Student: The target is the ribonuclease P protein component from Cyanophyceae: MLPAPHRLRDRRAFQALYQGGQRRSGAGLTLLFQPMPAGCEGIPSQVGLVIGRKVSKSAVKRNRLRRQLREILRPLCPNLKPGYRLLFISKANLLTYRWPELRAEVHRLLQKADLLVSTDVDSTGADSDAKPS

The starting minibinder is: GPEAELWARLFAKAMAPEMSEEFKAFFRKHFLKYVEEEWKEWKAKGGKDFEEFSERMLNAYEKVEDEFEKYRKAKQ

A model of the two together, with the target as the first chain:
Amino acid sequence: MLPAPHRLRDRRAFQALYQGGQRRSGAGLTLLFQPMPAGCEGIPSQVGLVIGRKVSKSAVKRNRLRRQLREILRPLCPNLKPGYRLLFISKANLLTYRWPELRAEVHRLLQKADLLVSTDVDSTGADSDAKPS
Amino acid sequence: GPEAELWARLFAKAMAPEMSEEFKAFFRKHFLKYVEEEWKEWKAKGGKDFEEFSERMLNAYEKVEDEFEKYRKAKQ
């Protein structure tokens, strides 16, 4: 499971995404995303997953894919720009993906949507000065 | 609310101008049955997880698509 602050759960958030979210598509996944309402710029971004039966009629296989996607997304959560709602929706082709392809597609979609923060350590290093242990 | 709106958006998608009249007629006849089945199962599991609700409505839509293809092939 994703960390609790990064789980998309609010039914009205899903509604807003479906109504007016921006879209980026890959061969196996579609990403819907949008900023949260004003005043939420510091809130951790929230992610949801929808795996349709066109991927597989087998619930077992769909649950495995869901788990794999969560394992890919979990280490990325700290690097997500805050204040966004994200929804990944499966396409039929996703079942044929091996782990490296699945990971690459998730990463590419996040990059295309400009949802990953810079890894510039200069400002982070200044704020995280070394404190004696 | 958001549940009904999602259902309505999927219905509108199926009624889009690019869809055949045969598909639209089939969809109108059968979609509610699959929605009711998925809604019942969702409620039985607590009926609070909207991510699961979204997935189940997509499944209902895709079930109609699958059954329509079977229907079309049976008529050929």

Tutor: All structures and binding effects here are predicted, not measured.

Student: The first mutant changes binder L to V at position 58 and N to L at position 59. If I order it, is the predicted binding better or worse?

Tutor: Much worse, with no reliable predicted pose. In the starting design, our reference, L58 rests against target V50 and G52, and N59 hydrogen-bonds to target R53's backbone. Valine is shorter and leucine's side chain cannot hydrogen-bond, so either replacement could be responsible.

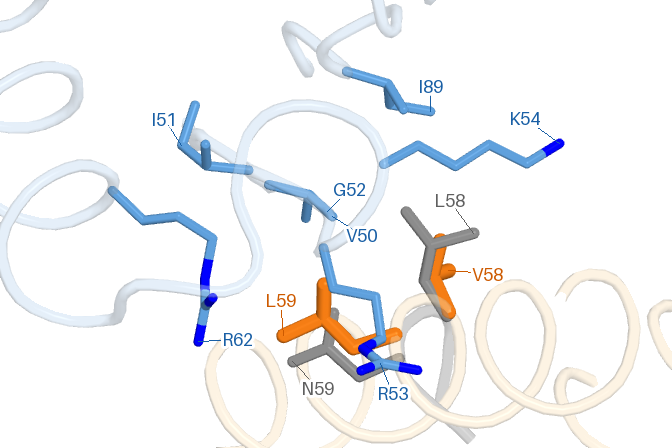
L to V at 58 and N to L at 59 near target V50, G52 and R53, with old side chains gray, new ones orange and target residues blue. Here and below, any dashes link polar atoms that lie close in one sampled model; a bond that most other predictions lack is treated as absent in the text.

Student: Is P to A at position 2, with K to Y at position 63, predicted to bind more strongly?

Tutor: No, far more weakly, without a credible pose. In the reference, P2 touches target R11, R12 and Q15, and K63 lies against target R53. Alanine offers less surface and tyrosine may fit poorly, but their effects cannot be separated.

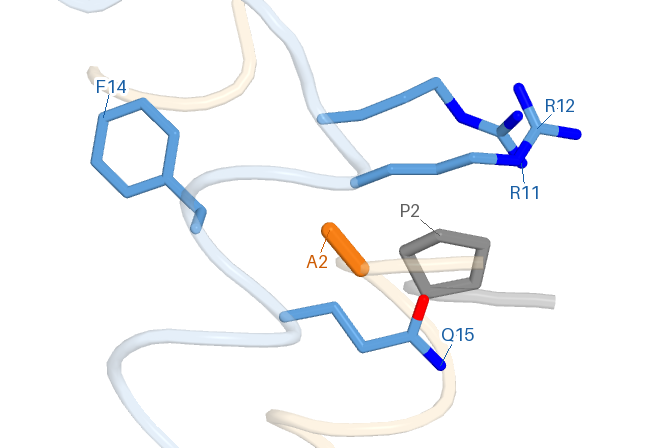
P to A at 2 near target R11, R12 and Q15.

Student: How would you classify P to T at position 2, E to D at position 3 and L to E at position 58?

Tutor: Strongly detrimental to predicted affinity, with placement uncertain. Shortening E3 may strain its salt bridge to target R11, beside P2's contacts. Glutamate at 58 would also bring charge against the target's nonpolar V50.

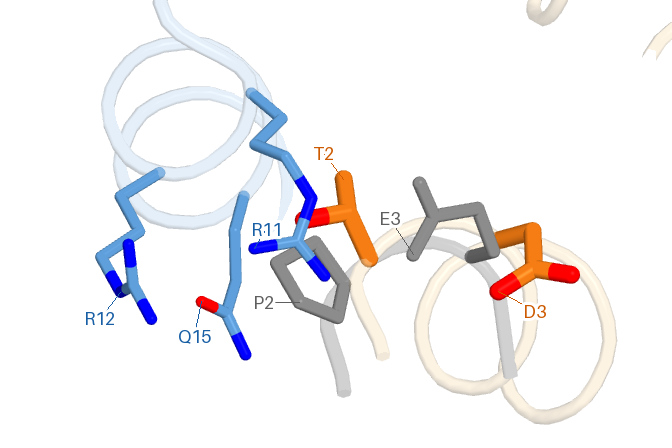
P to T at 2 and E to D at 3 near target R11, R12 and Q15.

Student: Would E to W at position 55 with D to Y at position 66 be worth ordering?

Tutor: Predicted binding drops sharply, and no dependable pose emerges. In the reference, E55 hydrogen-bonds to target I51's backbone and pairs with target R66, while binder D66 pairs with target R53. Both acids become bulky rings, which may crowd this basic surface.

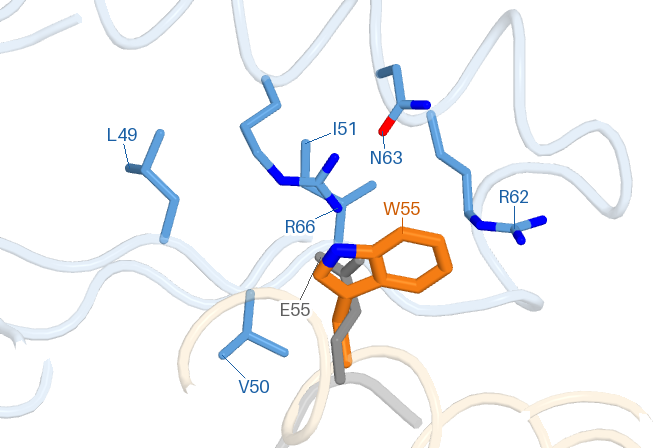
E to W at 55 near target V50, I51 and R66.

Student: Does predicted binding strengthen with R to E at position 9, F to L at position 50 and E to M at position 62?

Tutor: No, it appears far weaker, with no trustworthy pose. The reference's R9 hydrogen-bonds to target Y18's backbone, F50 covers target R11 and F14, and E62 bonds to the backbone of target R53 and K54. Three separate patches change, so the cause stays open.

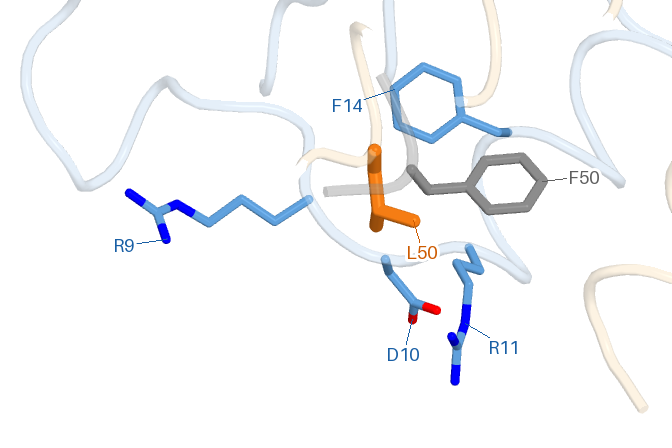
F to L at 50 near target R11 and F14.

Student: Are E to N at position 5 and D to L at position 66 enhancing, neutral or detrimental?

Tutor: Detrimental, as modelled. E5 hydrogen-bonds to target Q15 and Q19, whereas the shorter N5 bonds only to Q15's backbone, though it touches Y18 and Q19. L66 gives up the salt bridge to target R53. Weaker polar anchoring may explain the drop.

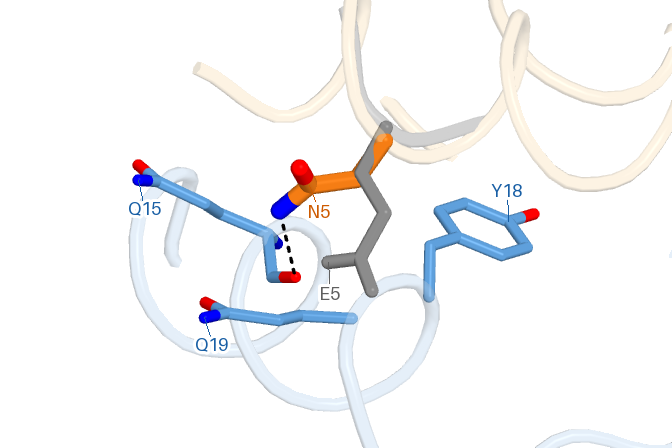
E to N at 5 near target Q15, Y18 and Q19.

Student: Should I order E to L at position 51, E to P at position 55 and D to E at position 66?

Tutor: Predicted binding is much worse, and the pose is unresolved. The reference's E51 hydrogen-bonds to the backbone of target L49, in a strand, and pairs with target R70. Leucine's side chain can do neither, and proline may distort the binder's third helix.

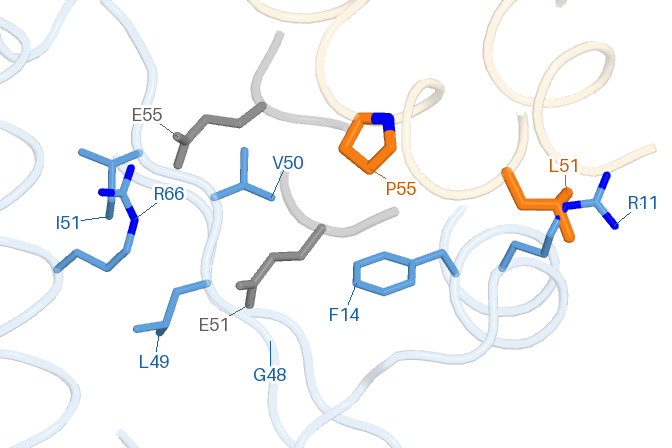
E to L at 51 and E to P at 55 near target L49, I51 and R66.

Student: Is E to R at position 3, with K to Q at position 63, predicted to bind more tightly?

Tutor: No, far more weakly, with no convincing pose. Arginine puts positive charge where E3 pairs with target R11, so repulsion is plausible. Altering K63's contact with target R53 could contribute too.

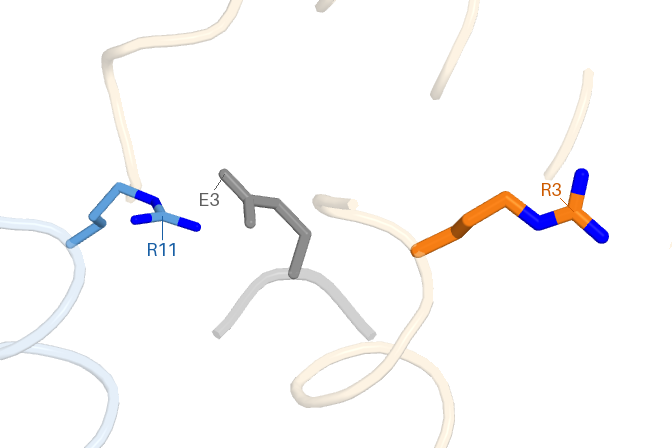
E to R at 3 near target R11.

Student: How do E to D at position 5, F to Y at position 50 and E to I at position 55 rate?

Tutor: Strongly detrimental in prediction, with no reliable placement. Aspartate shortens the reach toward target Q15 and Q19, and tyrosine adds a hydroxyl near target F14. Isoleucine's side chain cannot hydrogen-bond to target I51. Any of these might matter.

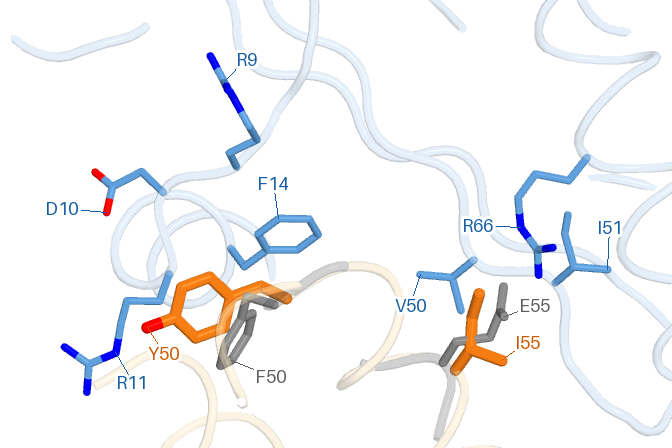
E to I at 55 and F to Y at 50 near target R11, F14 and I51.

Student: Before I order F to M at position 50 with E to Y at position 62, is it better or worse?

Tutor: Much better; predicted binding improves, and this becomes the reference. M50 keeps the contacts with target R11 and F14, perhaps fitting more flexibly. Y62 gives up glutamate's backbone hydrogen bonds but lies against target K54, whose long side chain suits an aromatic neighbor. Binder R9 and S54 also gain contact with target L32 and V50, respectively. Neither replacement can take sole credit.

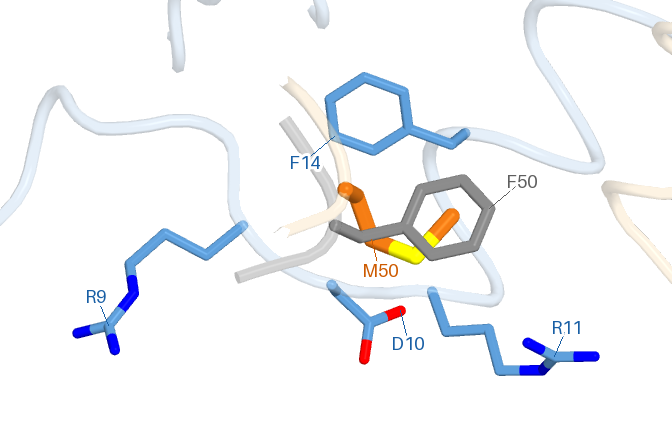
F to M at 50 near target R11 and F14.

Student: Are E to P at position 51, E to Q at position 55 and N to Q at position 59 predicted to strengthen binding?

Tutor: No, it appears far weaker, and the pose is uncertain. The reference's E51, E55 and N59 hydrogen-bond to the backbone of target L49, I51 and R53, respectively. Proline may bend the helix carrying that row, and the glutamines may not match its geometry.

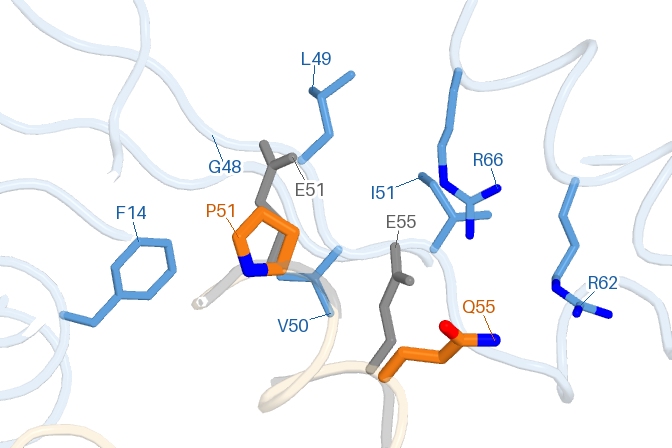
E to Q at 55 and E to P at 51 near target L49, I51 and R66.

Student: How would you classify E to M at position 51 with E to L at position 55?

Tutor: Strongly detrimental to computed affinity, with no dependable pose. Both replacements suit a helix, but remove the oxygens that bond to target L49 and I51. This stretch of target backbone probably needs polar partners, despite its greasy side chains.

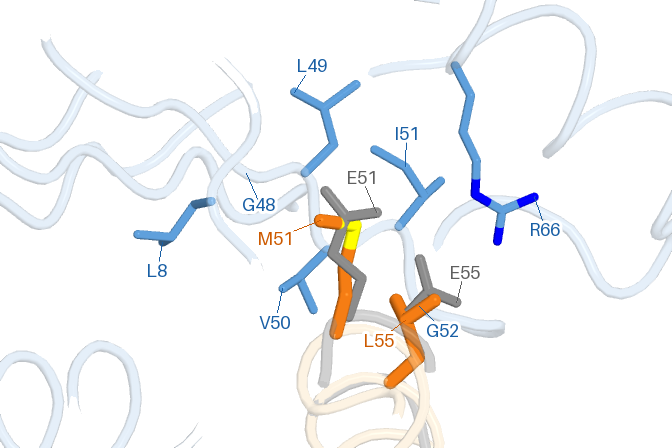
E to M at 51 and E to L at 55 near target L49, V50 and I51.

Student: What should I expect if I order A to G at position 14, E to S at position 55 and N to D at position 59?

Tutor: Better predicted binding, making this the reference. The pose shifts. Binder A14 has no lasting target contact, but G14's backbone hydrogen-bonds to target Y18's backbone and to R23, perhaps because glycine allows a closer approach. Binder W7 settles against target R11, F14 and Q15, as P2 and E3 lose contacts there. S55 and D59 keep the bonds to target I51 and R53, so the lost salt bridge to target R66 seems dispensable here. The gain belongs to the combination.

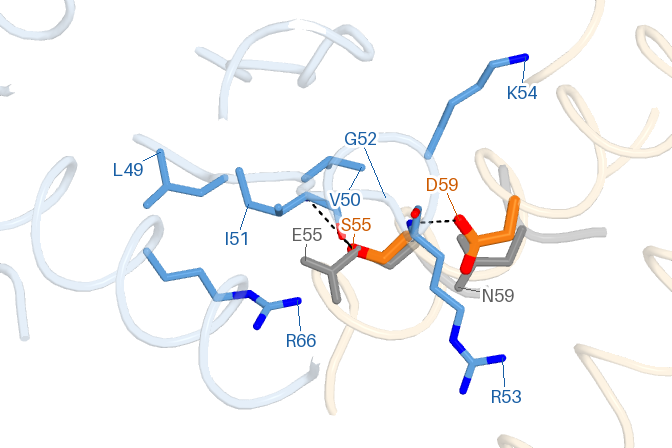
E to S at 55 and N to D at 59 near target I51, R53 and R66.

Student: Is L to F at position 10, with F to M at position 11, predicted to bind more strongly?

Tutor: No, far more weakly. Position 10 still touches target Q15 and Q19, and position 11 still touches target Y18. These unchanged partners do not explain the drop.

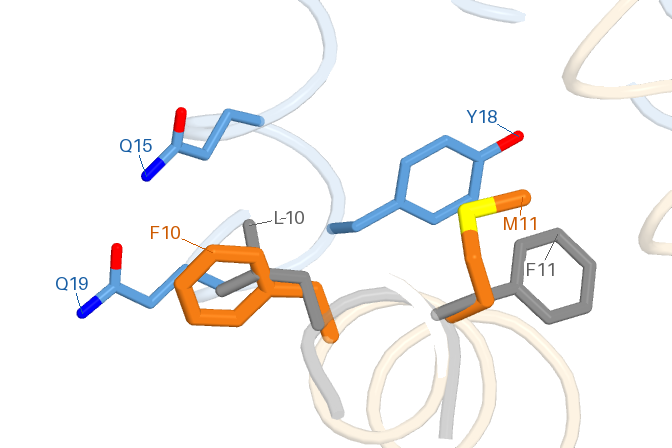
L to F at 10 and F to M at 11 near target Q15, Y18 and Q19.

Student: Are P to Q at position 17 and M to D at position 50 enhancing, neutral or detrimental?

Tutor: Detrimental, by prediction. Q17 only grazes target R23, which P17 rests against. D50 keeps methionine's partners and adds a salt bridge to target R11, as does binder E3. Placing charge beside target F14 may cost more than those bridges return.

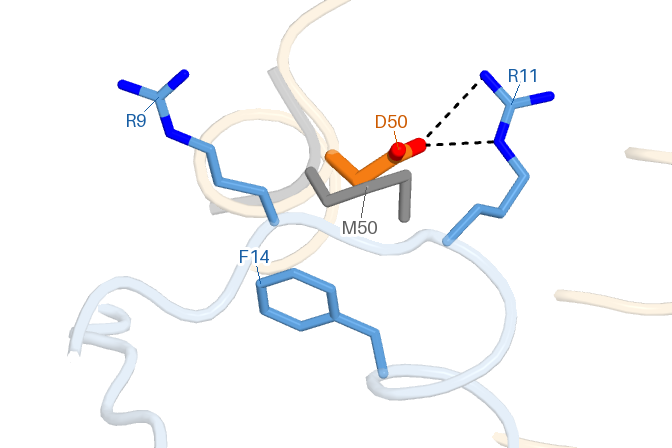
M to D at 50 near target R11 and F14.

Student: Would ordering P to G at position 17, F to E at position 23 and F to M at position 27 gain anything?

Tutor: Predicted binding is about the same, so the reference stays. G17 loses contact with target R23, while binder K13 gains a hydrogen bond to target Q19's backbone. Positions 23 and 27, in the second helix, have no lasting target contact before or after. P17's contact seems expendable.

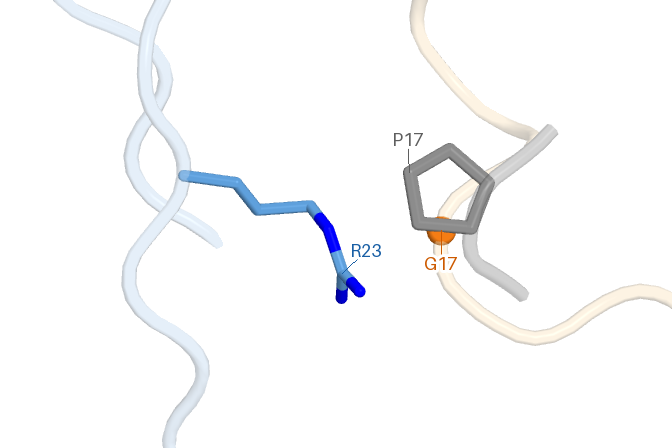
P to G at 17 near target R23.

Student: Is L to R at position 6, with Y to M at position 62, predicted to bind more strongly?

Tutor: No, predicted binding is weaker. R6 loses leucine's faint contact with target Q15. M62 still meets target K54, but binder E65's salt bridge to that lysine disappears, although D59 gains one to target R53. Tyrosine may hold K54 better, though that replacement is not isolated.

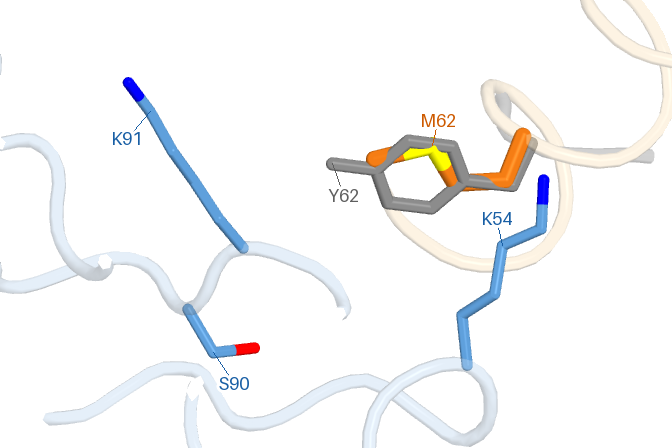
Y to M at 62 near target K54.

Student: How do W to F at position 7, G to A at position 14 and E to K at position 41 rate?

Tutor: Detrimental to modelled affinity, and the pose shifts. F7 loses tryptophan's contacts with target R11, F14, Q15 and Y18, and A14 loses glycine's hydrogen bonds. Binder L10 and F11 lose contacts while P2 and E3 regain theirs. Position 41 stays off the interface. The large ring and glycine may together seat the first helix.

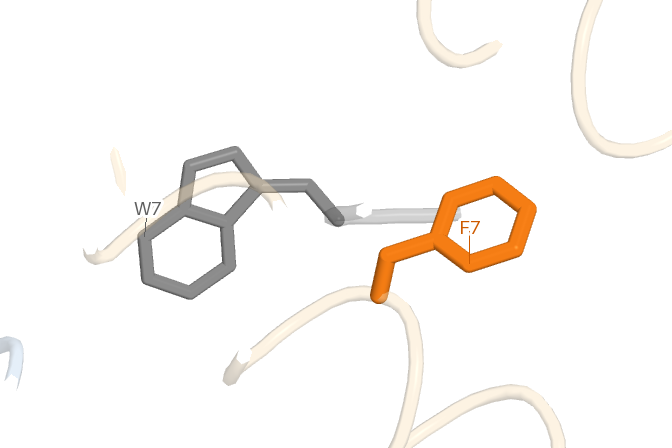
W to F at 7, with no target residue close enough to draw.

Student: Should I order M to I at position 57, L to W at position 58 and D to K at position 66?

Tutor: Predicted binding is worse. I57 loses contact with target Y18. W58 hydrogen-bonds to that tyrosine and still touches target I89, but leaves V50. K66 forfeits aspartate's salt bridge to target K54. Binder G14's hydrogen bonds also vanish, suggesting that the first helix is disturbed.

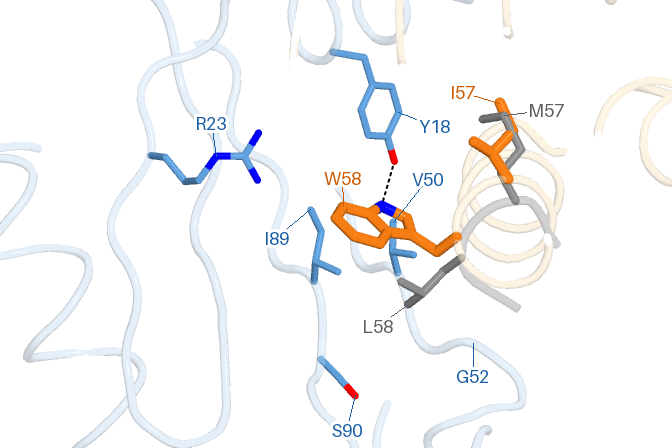
L to W at 58 and M to I at 57 near target Y18, V50 and I89.

Student: Which design is best overall?

Tutor: The mutant combining G14, M50, S55, D59 and Y62 has a confidently modelled interface and far better predicted binding than the start: GPEAELWARLFAKGMAPEMSEEFKAFFRKHFLKYVEEEWKEWKAKGGKDMEEFSSRMLDAYYKVEDEFEKYRKAKQ

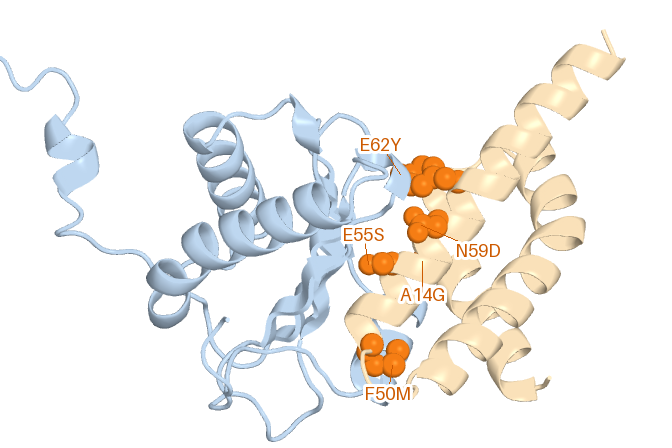
The final complex, with the target pale blue, the binder pale orange and changed side chains as orange spheres.

Student: What does this target want from a binder?

Tutor: The predictions favor contact through the binder's first and third helices, with the caveat that replacements always come in groups. The first offers a large aromatic at 7, leucine at 10 and phenylalanine at 11 to the target helix running from R11 to Q19, with glycine at 14 for close backbone contact.

The third needs nonpolar side chains at 50, 57 and 58, against target F14, Y18 and V50, respectively. Glutamate at 51, serine at 55 and aspartate at 59 accept hydrogen bonds from the target backbone. Tyrosine at 62 and acids at 65 and 66 meet target K54.

The predictions argue against nonpolar residues or proline in that hydrogen-bonding row, charge at 50 or 58, and positive side chains facing the target's arginines and lysines.